# Reading a charged strand and a greasy groove

A glutamate sits in the middle of an exposed strand on this target, with lysines and an arginine nearby. A binder strand that lies alongside must satisfy the backbone and also answer that negative charge. Just beyond the strand, helices offer a much greasier surface, so one small protein has to speak two chemical languages.

The target is a DUF2017 domain-containing protein from Verrucomicrobiota. The binder is an 84-residue miniprotein. Every structure and ranking here is computed, and none has been tested in the laboratory.

Target sequence: MKRIEVKLSLDVVAPLLDIIKQAAESLGRTLAAPLAMTDLEPEFRDAWMGELKNGQASDLTVMLALFDGDFFAEGVITLDEVNAEPVVRACAAVRLRLRELYLKTFGDETLETSDVNMMDLEEPTRKAFMAYLFLATLQELIIQHLDESIIES

Starting binder sequence: EEVERVDLLRLFMRKHPKLFMKAFREYLRRNGIDVPPFDDDDDAEELAEYILDSDDDDLFDLFVAFFASLLDDPDDGDRRRRRQ

The two are predicted to dock like this:
């Protein structure tokens, strides 16, 4: 079983972590990706939504737990086969929330190409955009490692 | 047991070279470093690779300080009583 130790600069990550935590907390009892369940019986719909919300909350807890004492002491987070998929899902959820809260004015192409002058953005938008891209980079790293592990097993 | 080690800031910069180099040039100018005008997008990619491939830890440390300044709450709106 292969582990990934991800080195981070504390000066960079600490401010990003603040906005990431705020976005995660703002989700509360709301799914980041809305679902249409128009034809389900109310009891099944409520139970299914509850399961999805519990899963999202659990994934967010796993992601935020990466930033523990080792991170603050060494600037390192550790990804493994246990936390990798929950962290990927949590990154996706937070990125959708950041987009909703701070990045509505950006089209999908702008977010994909990163054709932005960050020095021209207001500070909350700049932080959110940086957090959005940071989580995307982390997500891509994990997905690439998971694919390699599947092939090698 | 093998552990893979990844520097996320370096990876992040390699994924978005134009984004960071455009902002880095402006950061340098704001801090009194005269940066000559360059032709556009290709220069950004070349500069990013130069920084990433450099053995000069001071150059990379300067870039990390810039990156942190993008996320800091400097004198935007509500000034804080902190030393820089």
């Amino acid at each position: 079983m292969k582990r990934i130790e991800v080195k981070l600069s504390l000066d960079v990550v600490a401010p990003l972590l603040d906005i990431i935590k705020q976005a995660a907390e703002s989700l509360g009892r709301t799914l980041a990706a809305p679902l249409a369940m128009t034809d389900l019986e109310p009891e099944f719909r409520d139970a299914w939504m509850g399961e999805l919300k519990n899963g999202q909350a659990s994934d967010l807890t796993v992601m935020l737990a990466l930033f523990d004492g080792d991170f603050f002491a060494e600037g390192v987070i550790t990804l493994d086969e246990v936390n990798a998929e929950p962290v990927v899902r949590a990154c996706a959820a937070v990125r959708l929330r950041l987009r909703e809260l701070y990045l509505k004015t950006f089209g999908d192409e702008t977010l994909e190409t990163s054709d932005v002058n960050m020095m021209d953005l207001e500070e909350p938008t700049r932080k959110a955009f940086m957090a959005y891209l940071f989580l995307a980079t982390l997500q891509e790293l994990i997905i690439q490692h998971l694919d390699e592990s599947i092939i090698e097993s | 047991e093998e552990v893979e080690r990844v520097d996320l800031l370096r990876l992040f910069m390699r994924k978005h070279p134009k984004l960071f180099m455009k902002a880095f040039r402006e950061y340098l100018r704001r801090n009194g470093i005269d940066v000559p005008p360059f032709d556009d997008d290709d220069d950004a990619e070349e500069l990013a690779e130069y920084i990433l491939d450099s053995d000069d830890d001071d150059l990379f440390d300067l870039f990390v300080a810039f990156f942190a300044s993008l996320l800091d709450d400097p004198d935007d709106g509500d000034r804080r009583r902190r030393r820089q």

The glutamate is target E5. In the starting model, binder R5 forms a salt bridge with it, while binder V6 pairs with the backbone of target E5 and K7. Binder helices 1, 2 and 4 cover target helix residues such as M118, M130, L133 and T137. Each step below changes the parent sequence, meaning the best-ranked design so far.

## K22F

This replacement in binder helix 2 is predicted to be tolerated, ranking about level with the starting design, which remains the parent sequence. K22 forms a salt bridge with target D115 and packs against N117. F22 keeps the N117 contact but cannot replace the charge pairing. Small gains elsewhere, including L8 against target L138, may offset that loss.

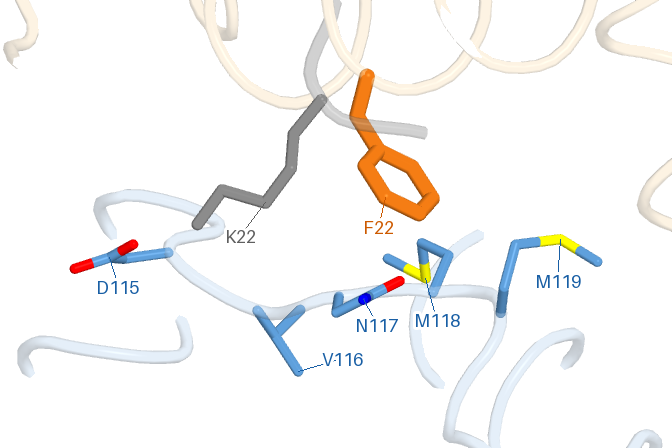
Close-up of K22F, with the old side chain gray, the new one orange, and target residues D115, V116, N117, M118 and M119 blue. Throughout, dashed lines are the polar contacts of just the one model drawn; only those that persist from model to model count as bonds in the text.

## E2V and K15L

Together, these replacements in strand 1 and helix 1 are predicted to be advantageous. The pair ranks better and becomes the parent sequence. E2 makes only slight contact with target K2 and R3, whereas V2 gains a backbone-to-backbone hydrogen bond with R3. K15 gives up its salt bridge with target E140, and L15 packs against T137 and E140 instead. A greasier side chain may suit the surface near T137, but the step cannot divide the credit.

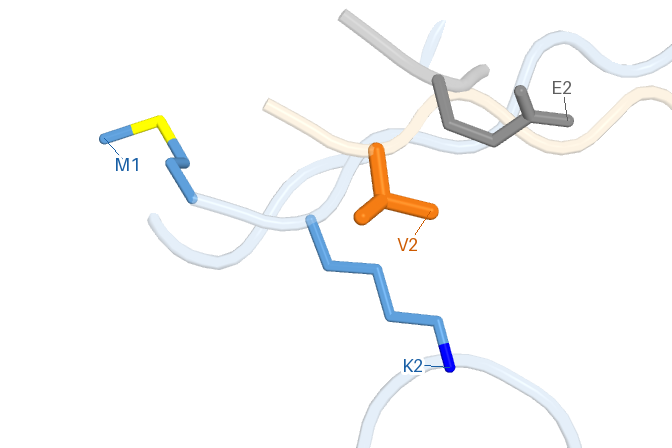
Close-up of E2V, with the old side chain gray, the new one orange, and target residues M1 and K2 blue.

## A68S and L71E

This pair in helix 4 is predicted to be severely damaging: it ranks far worse, and the parent sequence stands. L71 nestles among target V12, P15, L16, K127 and M130. E71 loses the contacts with K127 and M130, including a hydrogen bond from the binder backbone to K127. At the neighboring position, A68 packs on target D11, while S68 only grazes it. Placing a negative charge in a largely nonpolar pocket is a likely problem, though A68S may contribute.

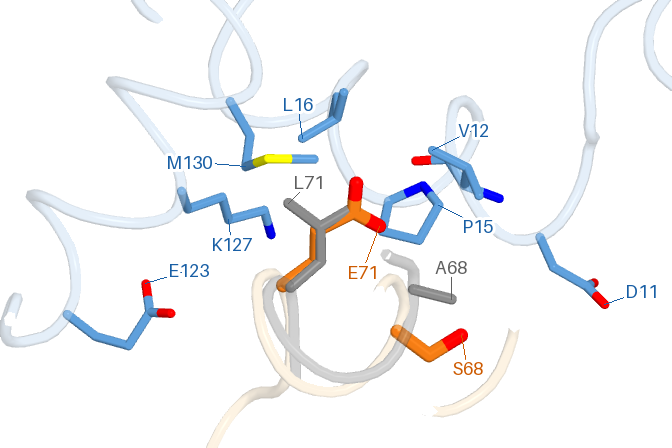
Close-up of L71E and A68S, with the old side chains gray, the new ones orange, and target residues D11, V12, P15, L16, E123, K127 and M130 blue.

## R5F

Replacing the strand arginine ranks far worse, a strongly damaging prediction, so the parent sequence is kept. R5 pairs its positive charge with target E5. F5 cannot, and it packs near target L8 and S9 instead. The whole modelled pose shifts, and neighboring strand contacts rearrange: V2 loses its backbone bond with R3, and V3 no longer packs on E5. Losing the opposite charge probably weakens this alignment of the strands.

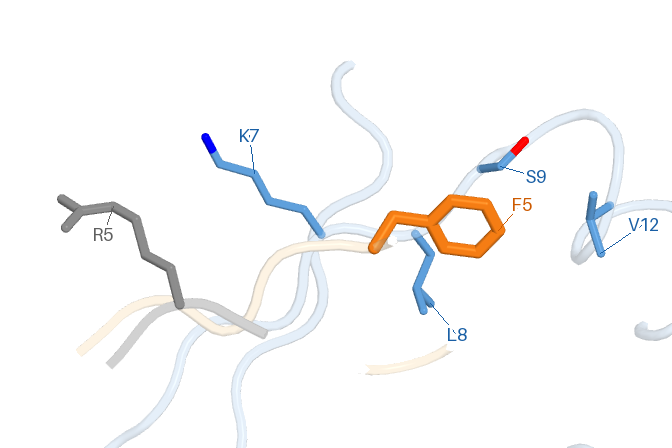
Close-up of R5F, with the old binder laid onto the new pose, the old side chain gray, the new one orange, and target residues K7, L8, S9 and V12 blue.

## D7W

At the end of binder strand 1, this replacement is predicted to be highly damaging. It ranks far worse and is not carried forward. D7 has little contact with target K7, while W7 packs against it. That local gain comes with losses nearby: V6 leaves target H145, and L8 leaves target V6. The bulk of tryptophan may disturb its neighbors, and the acidic side chain facing a lysine is gone too.

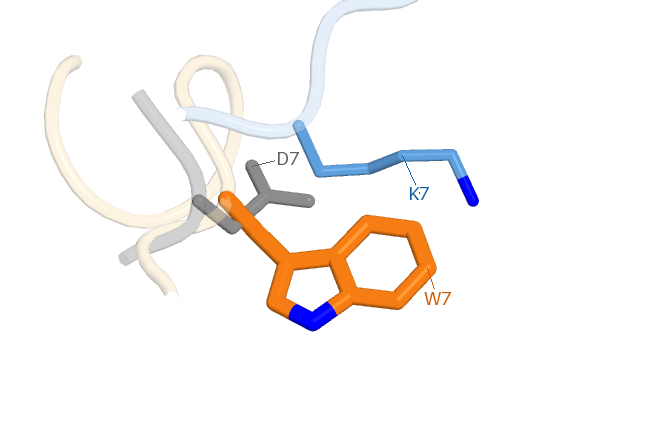
Close-up of D7W, with the old side chain gray, the new one orange, and target residue K7 blue.

## F12L and D73F

This combination ranks worse than the parent sequence, which is retained; the prediction is damaging. In helix 1, L12 still packs on target L133 and T137, as F12 does. In a loop, D73 sits near the like-charged target E123, and F73 removes that clash of charges while packing on M119 and R126. On paper those contacts look favorable, so they do not explain the result. Contacts lost elsewhere, such as A68 with target D11, offer only a partial clue.

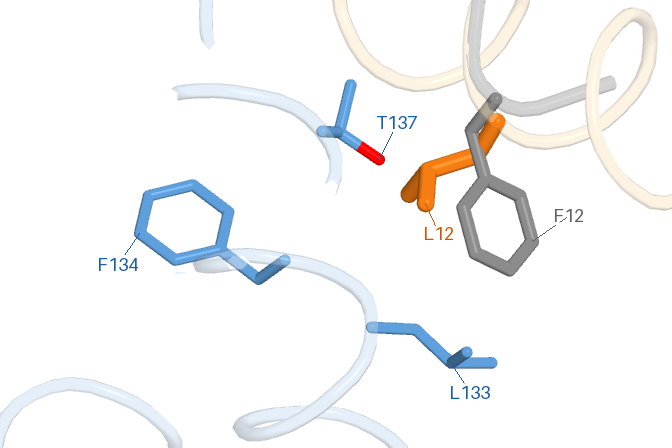
Close-up of F12L, with the old side chain gray, the new one orange, and target residues L133, F134 and T137 blue.

## L19A

Shrinking this helix 2 side chain is predicted to be advantageous; the design ranks better and becomes the parent sequence. L19 packs on target S114, M118, F129 and L133. A19 retains only S114, but adds a backbone-to-backbone hydrogen bond with it. Nearby, H16 gains a hydrogen bond to target T137. Less bulk may let the helix settle more comfortably against S114, even at the cost of greasy contact.

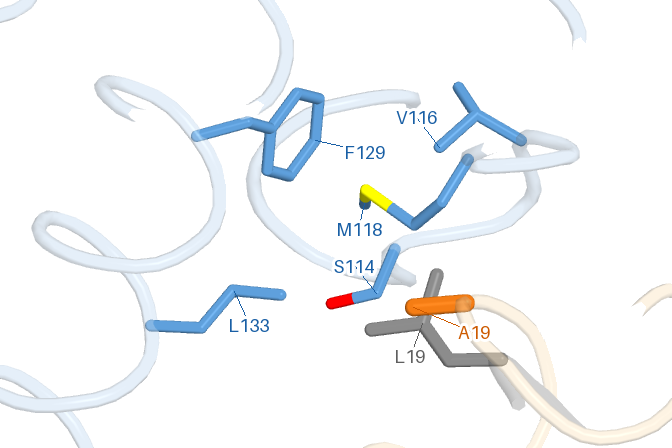
Close-up of L19A, with the old side chain gray, the new one orange, and target residues S114, V116, M118, F129 and L133 blue.

## V3I

This strand replacement makes almost no difference to the ranking. It is predicted to be tolerated, and the parent sequence stays in place. Both V3 and I3 pack on target E5. The two side chains are similar in shape and polarity, so a near tie is unsurprising.

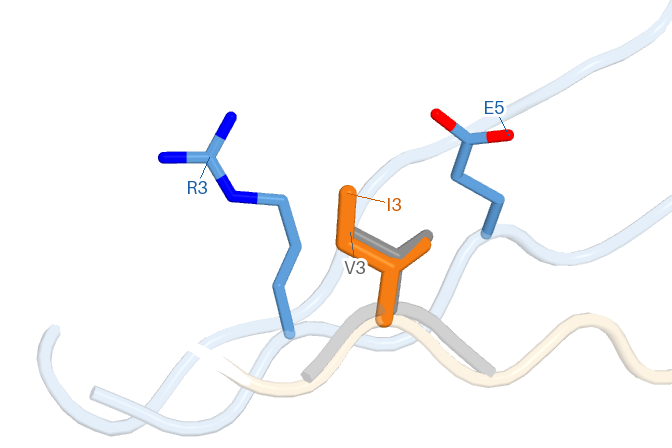
Close-up of V3I, with the old side chain gray, the new one orange, and target residues R3 and E5 blue.

## E1S, L8F, K22R and F67L

As a set, these four replacements rank better, are predicted to be advantageous, and form the new parent sequence. S1 gives up a salt bridge between E1 and target R3. In helix 1, F8 keeps the contacts of L8 with target V6, L8, F134 and T137 and reaches L138 as well. R22 forms a salt bridge with D115, where K22 now makes only slight contact with N117. In helix 4, L67 retains target V12 but loses M130. The larger nonpolar surface at position 8 and the charge pair at position 22 are plausible contributors, but neither is isolated.

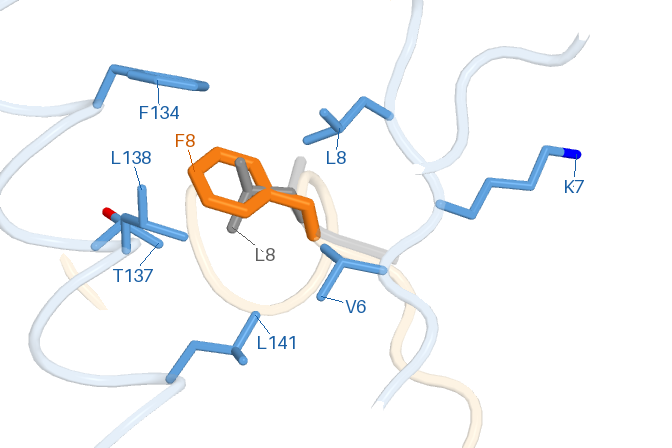
Close-up of L8F, with the old side chain gray, the new one orange, and target residues V6, K7, L8, F134, T137, L138 and L141 blue.

## R5F and F20Y

With these two replacements, the design ranks worse; the prediction is damaging, and the parent sequence remains. F5 again forfeits the salt bridge with target E5, and the strand contacts again rearrange, with E4 losing its salt bridge to K2. In helix 2, Y20 keeps target M118 and L133 but loses M130. The missing positive charge at position 5 fits the earlier R5F result, although F20Y could also do harm.

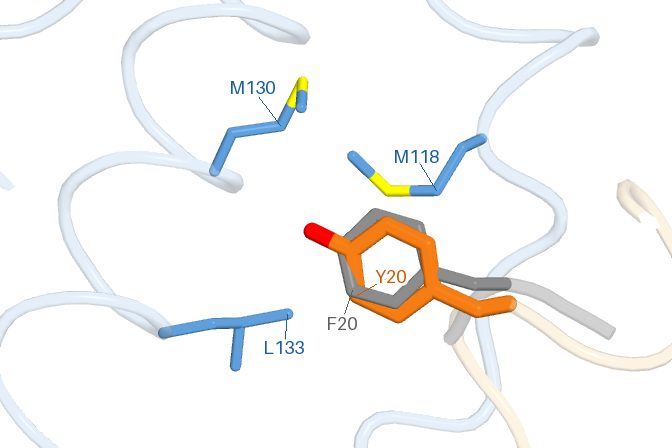
Close-up of F20Y, with the old side chain gray, the new one orange, and target residues M118, M130 and L133 blue.

## V3I in the new parent

Tried again in the changed background, V3I still ranks about the same. It is predicted to be tolerated and is not carried forward. Valine and isoleucine each pack on target E5, and no other contact changes. The extra carbon seems to add little here.

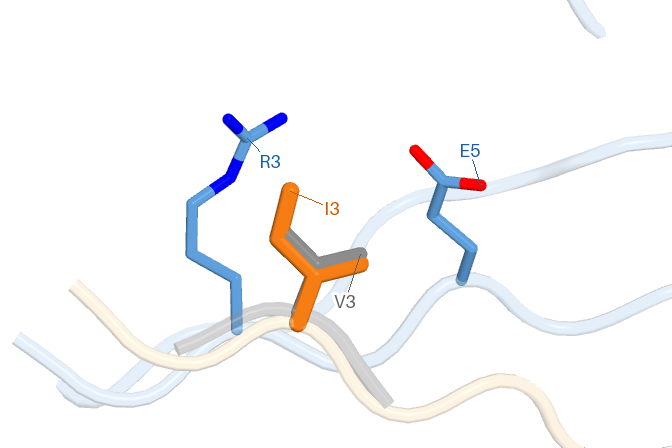
Close-up of V3I in the new parent, with the old side chain gray, the new one orange, and target residues R3 and E5 blue.

## S1E, L9V, L11A and F12W

This group is predicted to be damaging: it ranks worse, leaving the parent sequence unchanged. E1 and V9 make only slight contact, much as S1 and L9 do. L11 packs on target T137 and L141, but A11 merely grazes L141. W12 keeps the contacts of F12 and adds V12 and M130. The smaller nonpolar surface at position 11 may matter, yet four simultaneous changes leave the cause open.

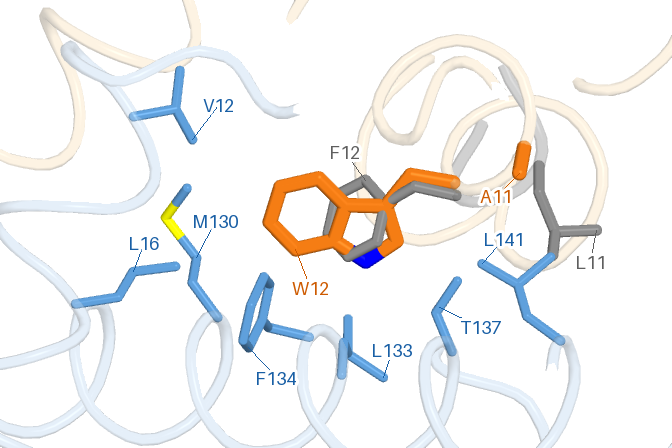
Close-up of F12W and L11A, with the old side chains gray, the new ones orange, and target residues V12, L16, M130, L133, F134, T137 and L141 blue.

## K18L and L71M

The pair ranks worse and is predicted to be damaging, so the parent sequence holds. In helix 2, L18 still packs on target D115 but lacks lysine's positive charge. In helix 4, M71 keeps P15, L16 and M130 while losing V12 and K127. Methionine is nonpolar like leucine, so polarity alone does not explain the drop; poorer packing at position 71 is one possibility.

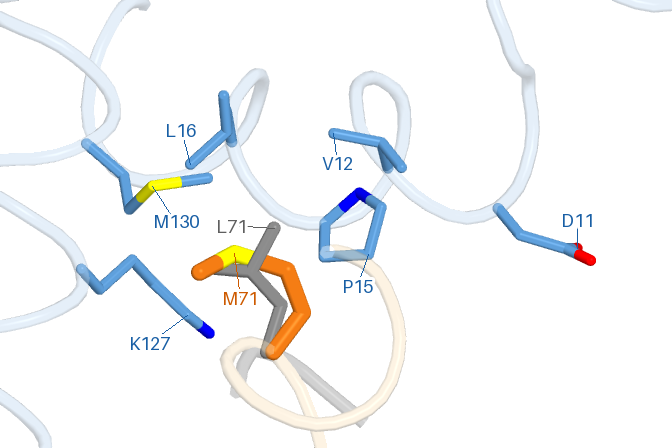
Close-up of L71M, with the old side chain gray, the new one orange, and target residues D11, V12, P15, L16, K127 and M130 blue.

## F12L and A23G

These replacements rank about level with the parent sequence, which is kept; together they are predicted to be tolerated. L12 loses target F134 but retains L133 and T137. In helix 2, G23 makes looser contact with M119 than A23. Leucine's nonpolar character may be enough at position 12, which makes D73F a likelier source of trouble in the earlier pairing.

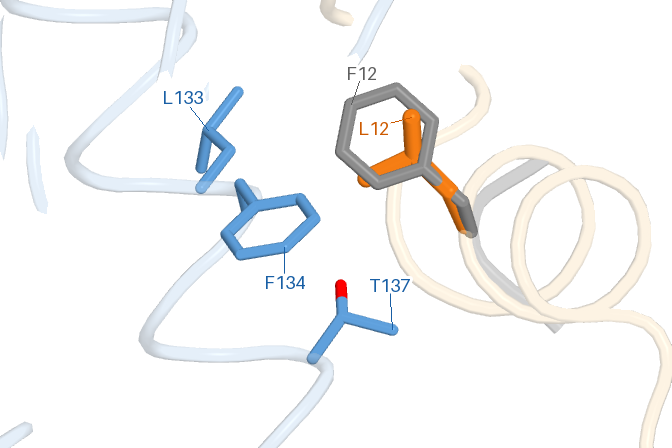
Close-up of F12L, with the old side chain gray, the new one orange, and target residues L133, F134 and T137 blue.

## V6E, F12Y, K18Y and A68V

This set is predicted to be damaging. It ranks worse, and the parent sequence survives. V6 packs on target I4, L141 and H145, with backbone bonds to E5 and K7; E6 has no lasting contact. Y12 keeps the packing of F12 and its side chain hydrogen-bonds to the backbone of M130. Y18 still touches D115, and V68 still touches D11. Replacing a greasy strand residue with a charged one is the leading suspect, though it is not tested alone.

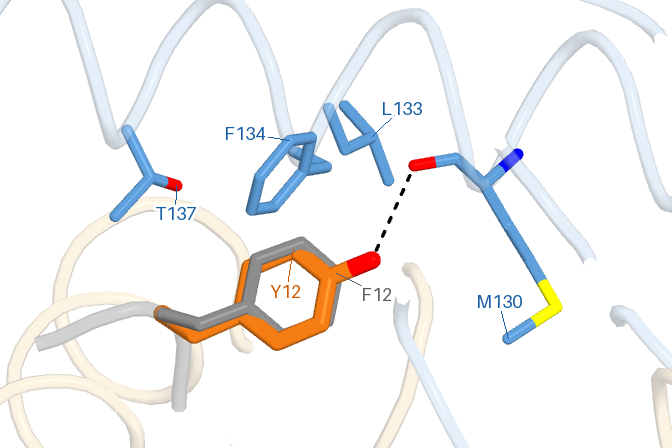
Close-up of F12Y, with the old side chain gray, the new one orange, and target residues M130, L133, F134 and T137 blue.

## L9E, F12R, K18M and A19G

Here too the combination ranks worse, with a damaging prediction, and the parent sequence is retained. E9 makes the same slight contacts as L9. R12 only brushes target F134 and T137, where F12 packs firmly. M18 remains against D115, while G19 keeps the backbone bond with S114 but loses its side-chain packing. A charged arginine probably suits this greasy patch poorly, but the other changes cannot be cleared.

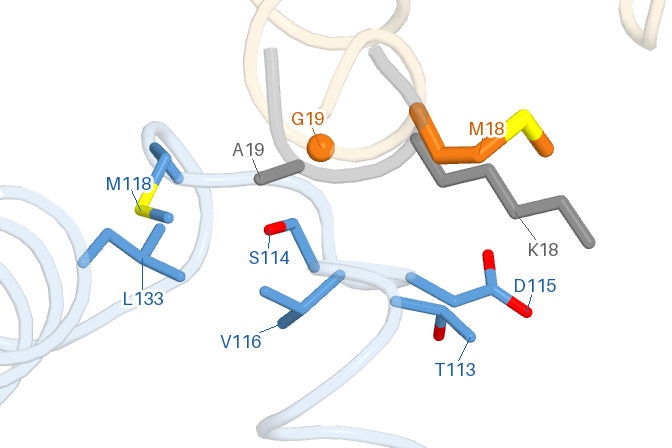
Close-up of A19G and K18M, with the old side chains gray, the new ones orange, and target residues T113, S114, D115, V116, M118 and L133 blue.

## E4L and K18T

This pair is predicted to be tolerated, ranking about the same as the parent sequence, which is not replaced. E4 forms a salt bridge with target K2 and a hydrogen bond with H145. L4 loses both but packs on I4 and H145, and the strand's backbone bonds persist. T18 still packs on D115, and its side chain hydrogen-bonds to the backbone of T113 and S114. These new contacts may compensate for the lost charges.

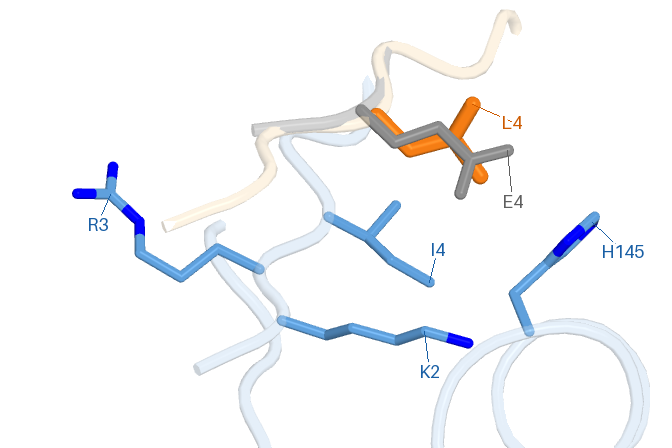
Close-up of E4L, with the old side chain gray, the new one orange, and target residues K2, R3, I4 and H145 blue.

## The design that remains

The best-ranked design is the parent sequence set by E1S, L8F, K22R and F67L, which also carries E2V, K15L and L19A. It ranks far better than the starting design, and its interface is modelled with confidence.

Final binder sequence: SVVERVDFLRLFMRLHPKAFMRAFREYLRRNGIDVPPFDDDDDAEELAEYILDSDDDDLFDLFVAFLASLLDDPDDGDRRRRRQ

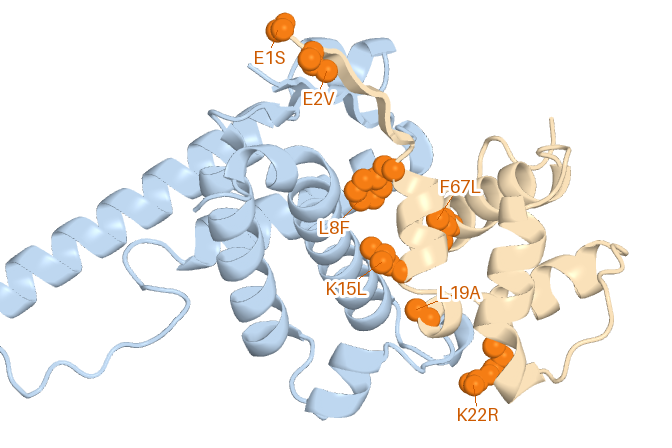
The whole final complex, with the target pale blue, the binder pale orange, and the side chains that differ from the start shown as orange spheres.

## What this target wants from a binder

The predictions favor a binder strand that pairs with target residues 3 to 7 and keeps a positive charge at position 5, opposite E5. Phenylalanine there ranks far worse alone and worse in a pair. Position 3 accepts valine or isoleucine, and position 6 appears to want a nonpolar side chain. Position 4 looks more flexible, since leucine is tolerated alongside K18T. Tryptophan at position 7 is best avoided.

On helix 1, the predictions favor nonpolar side chains at positions 8, 11, 12 and 15, facing target F134, T137 and their neighbors. Phenylalanine at 8 belongs to an advantageous set, and leucine at 12 can be tolerated; arginine at 12 appears only in a damaging one.

On helix 2, small alanine suits position 19 beside S114. Arginine at 22 can pair with D115, but phenylalanine is tolerated there in the starting design, so that charge looks helpful rather than essential. Position 18 also touches D115, and its preference remains unsettled.

On helix 4, leucine at 71 is the safest choice against V12, P15, L16, K127 and M130. Glutamate and methionine there both appear in lower-ranked pairs, so the warning is strong but not isolated. Overall, the predictions favor matched charge along the strand, nonpolar packing over the helices, and restraint with bulk where the two surfaces meet.